The binder covers a patch of helix, strand and loop on a DUF4258 domain-containing protein from a Chloroflexota bacterium. This surface is rich in arginine and includes aromatic and acidic side chains.

Target sequence: MELDYSDHALFRMRRRLISAESVEAVVDAPGLRVPDRNDPTIERFFGRYSLDDDRVLRVAVNTTASPWRIVTVFFDHRMRGRL

Starting design, a 94-residue helical minibinder: DVSEIYVMARELATQIENGEVDAELVEFIIDKERRYRRRLRRRGRRISRRERRRLRALRRTLRRILILLRRARGRRIPREVRRLARTLERILNQ

A model of the two together, with the target as the first chain:
């Protein structure tokens, strides 16, 4: 899968040591995928960081862009253990 | 584009609730908004009075958050920063 990463997403991934592989895995097979209430071009994708790690990645994706564009990525600790 | 600035700022409110914020991340959003404004000037493009007011309110709020995060030095997120997260939501969801 090919994804277009914003400068902000890359900056957060670097600071939090989030791999592109992890982001691709969540976008490809999310545990939860919901539209953004305020911006119809944006969907939020949630998934576990890894099989052994119950932290949940939250990925804001512009799904109307081609390729899909990753706007920001971070751990959503309120979702921990819920996926 | 301005839509990404708004998305980043909306997501910042959740990041604040999660403790996934630091001063450098807030600076990034402020810088991105500044570059957007420079680009508008270079291209001679104007935005509506309402949009200008919205961006001004966003800048003020982000700068207050930045100052408070710098004072906290990465420790706990001050209660005022959590209050300002709600202000961001009001600015962006109106």

Nothing here is measured in a lab: structures and outcomes alike come from computational prediction. Each variant is made from the running best, initially the starting design, and compared with it.

## Variant 1: Q15L

Q: Binder Q15, in helix 1, hydrogen-bonds to target R12 and rests against R12 and F74. With Q15L, is the binder predicted to become less sticky?

A: Yes, much less sticky. Leucine keeps only the F74 contact, and binder N18 loses contacts with target D76 and H77. The likely cost is a side chain that cannot accept a hydrogen bond from arginine.

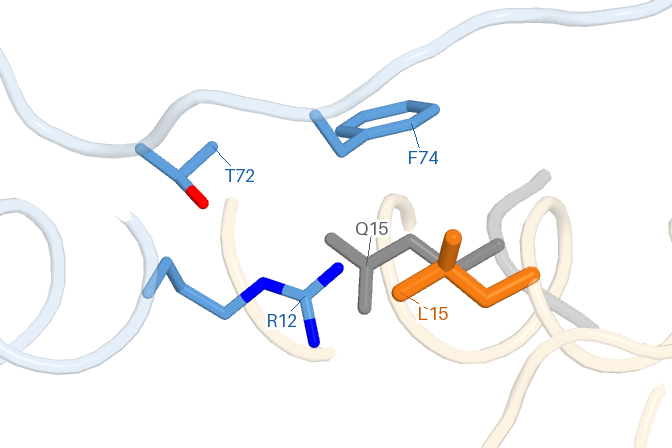
Q15L with target R12, T72 and F74, showing the old side chain in gray, the new one in orange and target residues in blue. Here and below, any dashes link polar atoms that lie close in one sampled model; the description keeps to bonds found in a majority of the models.

## Variant 2: L25I

Q: Binder L25, in helix 2, lies against target R12. Does L25I reduce the predicted affinity?

A: No, it raises it, and L25I joins the running best. Isoleucine only grazes target H8, F11, R12, R15 and R16, and binder E20 loses its salt bridge to R12. These contacts do not explain the gain.

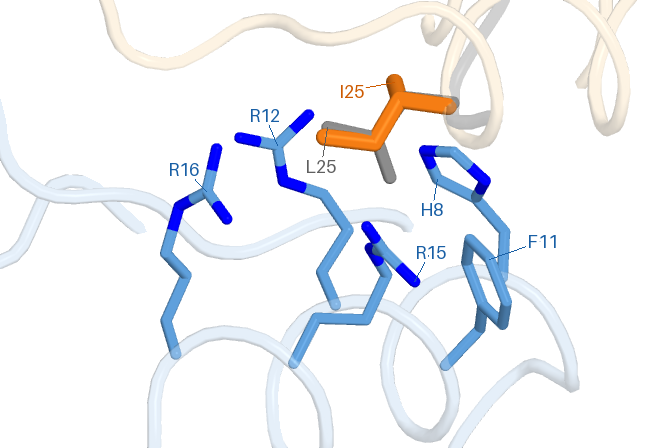
L25I with target H8, F11, R12, R15 and R16.

## Variant 3: M8I

Q: Binder M8, in helix 1, touches target H8. Can you tell me whether M8I improves the modelled affinity?

A: Yes, it improves, and M8I is carried forward. Isoleucine keeps H8 and adds target V71, though binder N93 loses some contact with target N38. The branched, less flexible side chain probably fits this nonpolar spot more snugly.

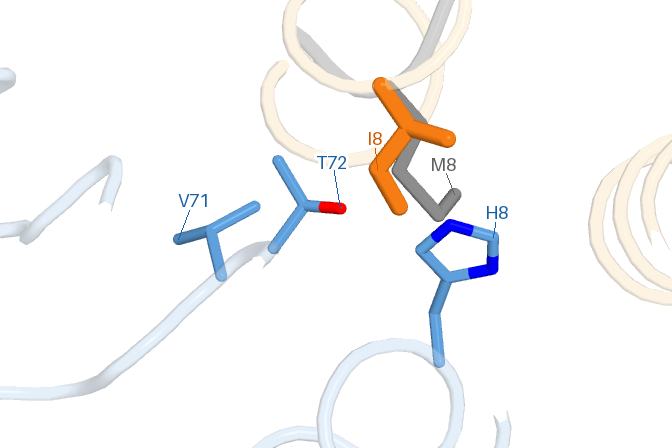
M8I with target H8, V71 and T72.

## Variant 4: E11S

Q: Binder E11, in helix 1, forms a salt bridge with target R58, touches F74 and sits near the like-charged D36. What effect does E11S have on computed affinity?

A: No discernible effect, so E11 stays. Serine retains only the F74 contact. Losing an attraction and a repulsion together may roughly balance out.

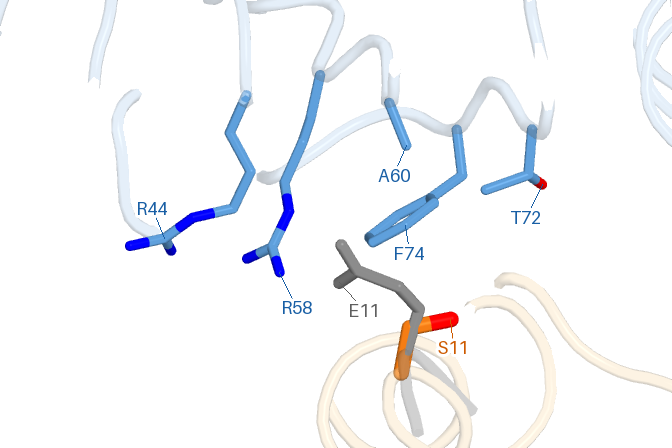
E11S with target R44, R58, A60, T72 and F74.

## Variant 5: R10K

Q: Binder R10, in helix 1, leans on target N38. Suppose someone swaps in R10K: is that a predicted upgrade for binding?

A: No, a downgrade. Lysine forms a salt bridge with target D36 but leaves N38, and binder E20 loses touch with target F75. Positive charge alone seems insufficient, and arginine's broad, flat tip may suit this loop better.

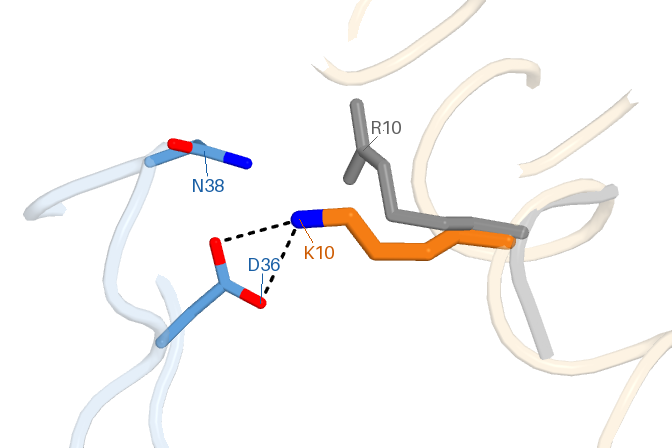
R10K with target D36 and N38.

## Variant 6: F28Q

Q: Binder F28, in helix 2, covers target D7, H8 and F11. Does modelled binding survive F28Q intact?

A: Yes, it is about the same, and the running best keeps F28. Glutamine loses D7 but still lies against H8 and F11, and it hydrogen-bonds to H8. That bond may compensate for the missing ring.

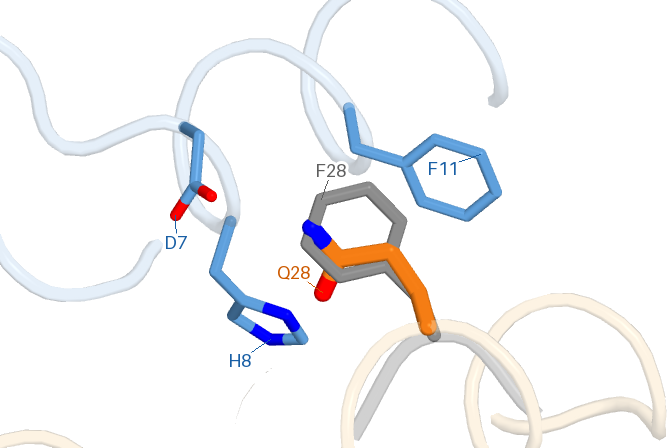
F28Q with target D7, H8 and F11.

## Variant 7: R10E

Q: Binder R10 rests against target N38. With R10E, is the binder expected to become less sticky?

A: Yes, far less. Glutamate forms salt bridges with target R44 and R58 but sits near the negative D36. The binder shifts on the target, E11 loses its bridge to target R58, and binder N18 loses its hold on target D76 and H77. The reversed charge plausibly pulls helix 1 out of position.

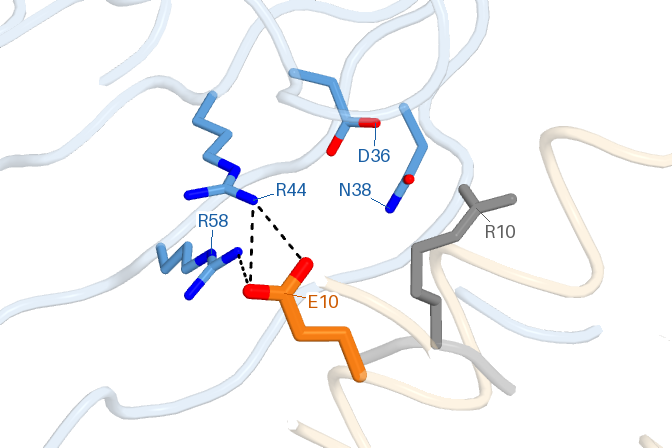
R10E with target D36, N38, R44 and R58.

## Variant 8: E4Q

Q: Binder E4, early in helix 1, contacts target R69 and V71 and makes a salt bridge with R69. Does E4Q reduce the predicted affinity?

A: Yes, it reduces it. Glutamine touches both residues but cannot form the salt bridge. Because the shape hardly changes, the missing charge is the likely cause.

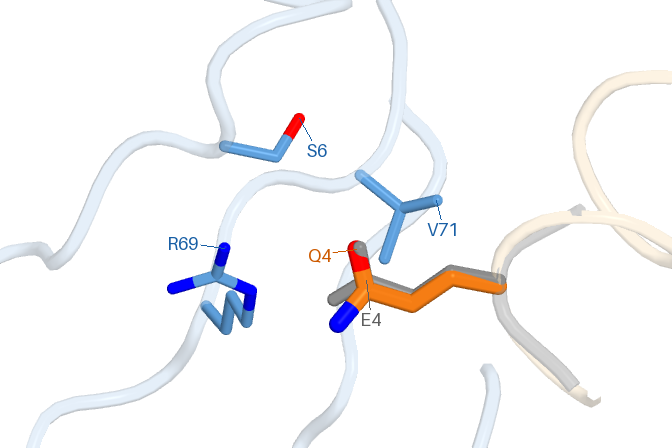
E4Q with target S6, R69 and V71.

## Variant 9: Q15S

Q: Binder Q15 lies against target R12 and F74, with a hydrogen bond to R12. Can you tell me whether Q15S improves the computed affinity?

A: Yes, it improves, and Q15S enters the running best. Serine preserves the R12 hydrogen bond and the F74 contact, while binder E24 gains contact with target F11. Unlike leucine, it can accept the bond, and its small size may let the surfaces settle together.

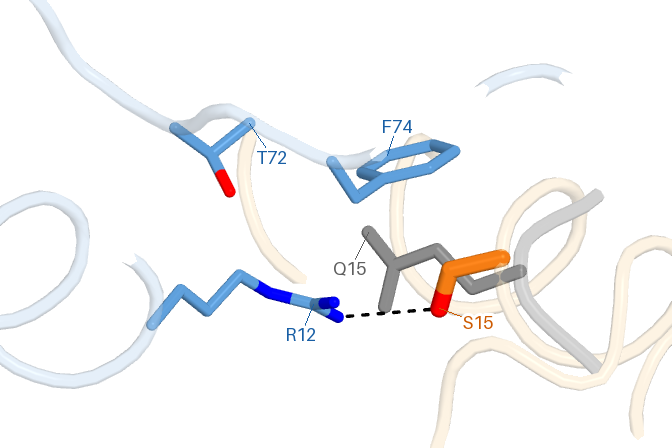
Q15S with target R12, T72 and F74.

## Variant 10: I25A

Q: In the running best, binder I25 now nestles against target F11, R12 and R15. How does I25A affect the predicted affinity?

A: It decreases. Alanine just brushes target H8, F11 and R12, and the hydrogen bond from binder S15 to target R12 disappears. A methyl group is probably too small to fill the space and steady that arginine.

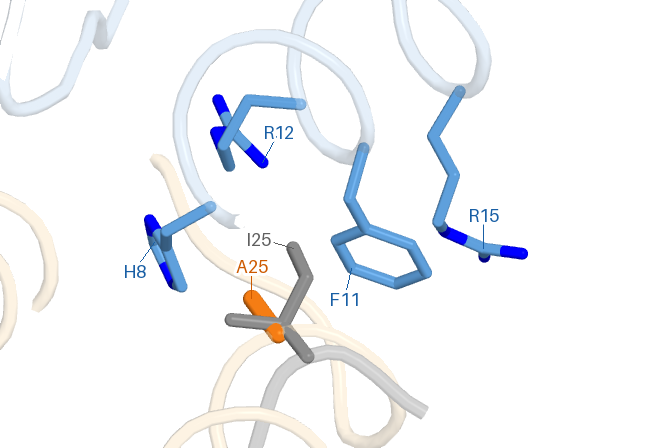
I25A with target H8, F11, R12 and R15.

## Variant 11: T14S

Q: Binder T14, in helix 1, sits against target R58 and F74. Would swapping in T14S be an upgrade for modelled binding?

A: No, a large downgrade. Serine makes only faint contact with target R44 and R58. Binder S15 loses its bond to target R12, and binder N18 loses its links to target D76 and H77. Threonine's extra methyl group appears to seat this stretch of helix.

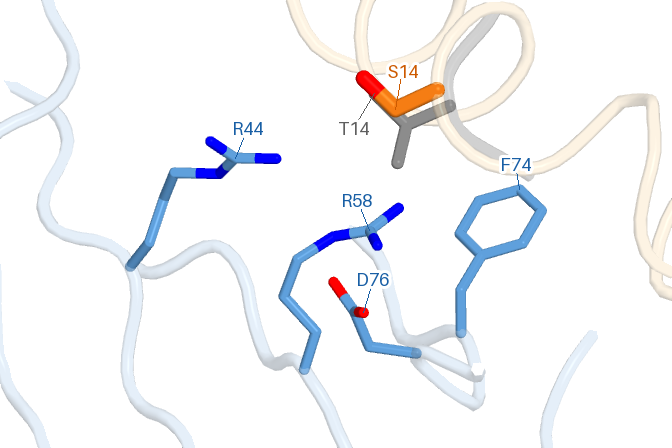
T14S with target R44, R58, F74 and D76.

## Variant 12: S15R

Q: Binder S15 hydrogen-bonds to target R12 and touches F74. Does predicted binding survive S15R intact?

A: No, it weakens greatly. Arginine still touches F74, but it loses the hydrogen bond and puts positive charge beside target R12 and R16. Repulsion and bulk probably both count against it.

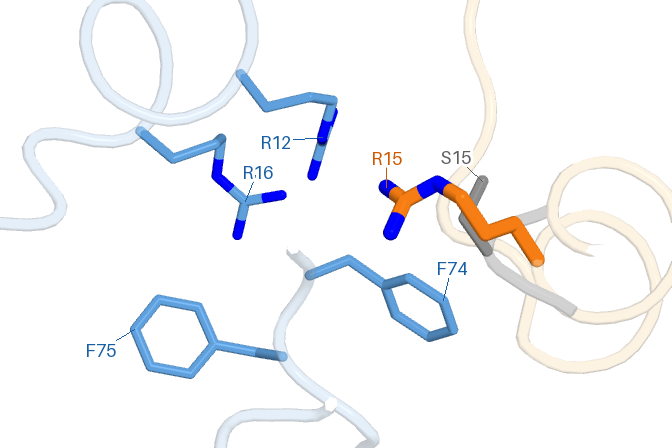
S15R with target R12, R16, F74 and F75.

## Variant 13: N18R

Q: Binder N18, late in helix 1, touches target D76 and hydrogen-bonds to the backbone of H77 and R78. With N18R, is the binder predicted to become less sticky?

A: Yes, less sticky. Arginine gains a salt bridge with D76 but gives up the backbone bonds and approaches the positive target R44 and R78. A short, neutral amide seems the better match here.

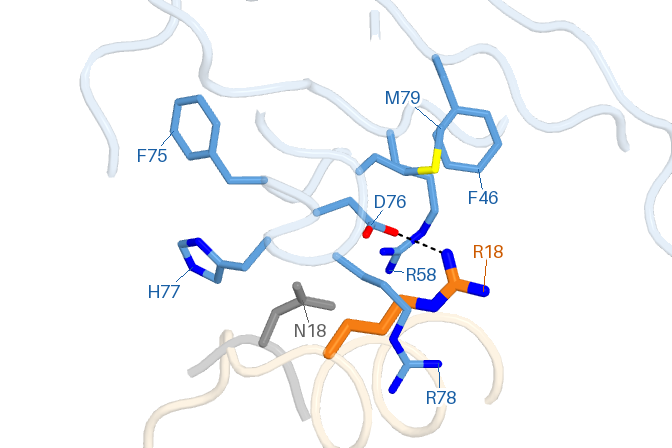
N18R with target R58, F75, D76, H77 and R78.

## Variant 14: E20L

Q: Binder E20, in the loop after helix 1, lies against target R16, F74, F75 and H77. It forms a salt bridge with R16, a hydrogen bond with H77 and a backbone hydrogen bond with R12. Does E20L reduce the computed affinity?

A: Yes, it reduces it. Leucine keeps the backbone bond and still touches F74, F75 and H77. It loses R16 and the bond to H77, which suggests that the carboxylate matters even among aromatic neighbors.

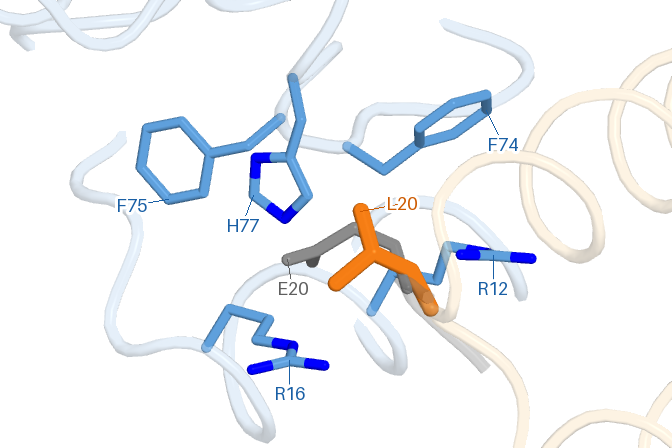
E20L with target R12, R16, F74, F75 and H77.

## Variant 15: E11L

Q: Binder E11 now touches target A60 and T72, still paired with R58 and near D36. Can you tell me whether E11L improves the predicted affinity?

A: No, it drops. Leucine contacts only target F74, and binder T14 loses contact with target R58. Serine gave up the same salt bridge without a clear penalty in an earlier running best, so nonpolar bulk in this charged spot may be the problem.

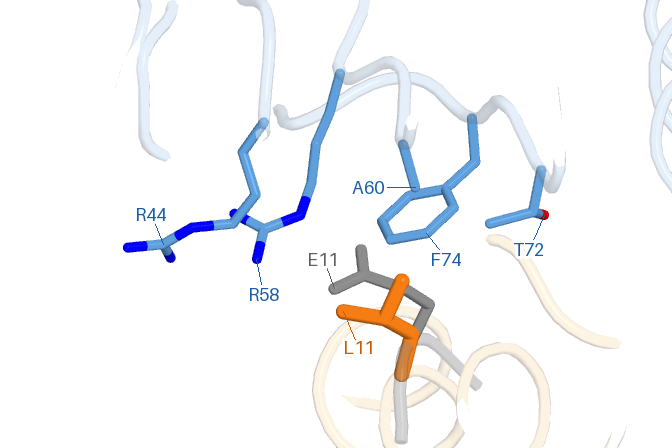
E11L with target R44, R58, A60, T72 and F74.

## Variant 16: I25D

Q: Binder I25 rests on target F11, R12 and R15. What does I25D do to the modelled affinity?

A: It decreases. Aspartate forms salt bridges with target R12 and R16 but leaves F11 and R15, and binder S15 loses its bond to R12. The new charge pairs apparently cannot replace the nonpolar fit.

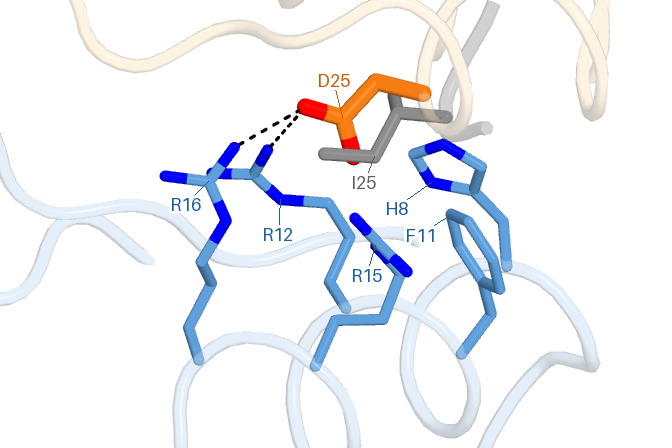
I25D with target H8, F11, R12, R15 and R16.

## Variant 17: I25R

Q: Binder I25 offers a nonpolar surface to target F11, R12 and R15. Would swapping in I25R be a predicted upgrade?

A: No, a steep downgrade. Arginine touches only the like-charged target R12. Binder S15 loses its bond to R12, and binder I8 loses target V71. Repulsion probably adds to the cost of the lost packing.

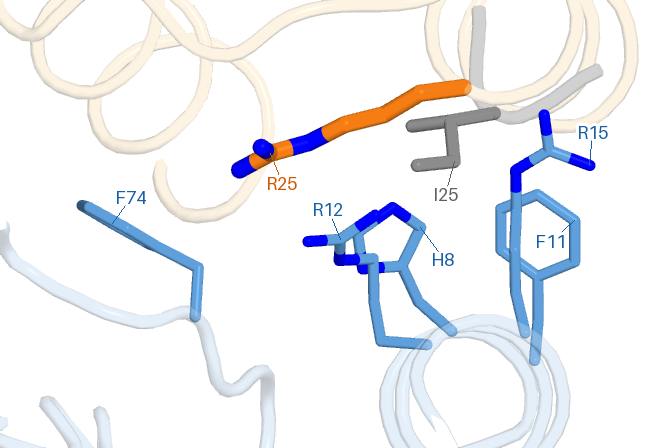
I25R with target H8, F11, R12, R15 and F74.

## What this target wants

The best design overall carries M8I+Q15S+L25I. It is predicted to bind far better than the starting design, and its interface is modelled with confidence.

Final sequence: DVSEIYVIARELATSIENGEVDAEIVEFIIDKERRYRRRLRRRGRRISRRERRRLRALRRTLRRILILLRRARGRRIPREVRRLARTLERILNQ

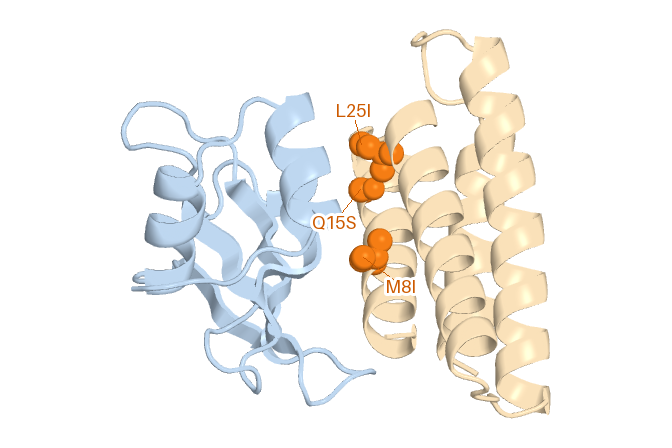
The whole final complex, with the target in pale blue, the binder in pale orange and side chains that differ from the start as orange spheres.

The predictions favor compact, branched side chains at three binder positions: isoleucine at 8 against target H8 and V71, threonine at 14 against target R58 and F74, and isoleucine at 25 against target F11, R12 and R15. At binder position 15 they favor a small hydrogen-bond acceptor for target R12, with serine the best tried.

Around these, the predictions favor keeping binder E4 paired with target R69 and binder E20 with target R16 and H77. They also favor binder N18 on the backbone of target H77 and R78, and binder R10 beside target D36 and N38. Binder positions 11 and 28 look more forgiving, tolerating serine and glutamine respectively.

The predictions argue against positive charge at binder positions 15, 18 and 25, leucine at 11, 15 and 20, and trimming the side chains at 14 and 25. A new salt bridge is no guarantee either: R10K, R10E, N18R and I25D each make at least one, and each is predicted to bind less well.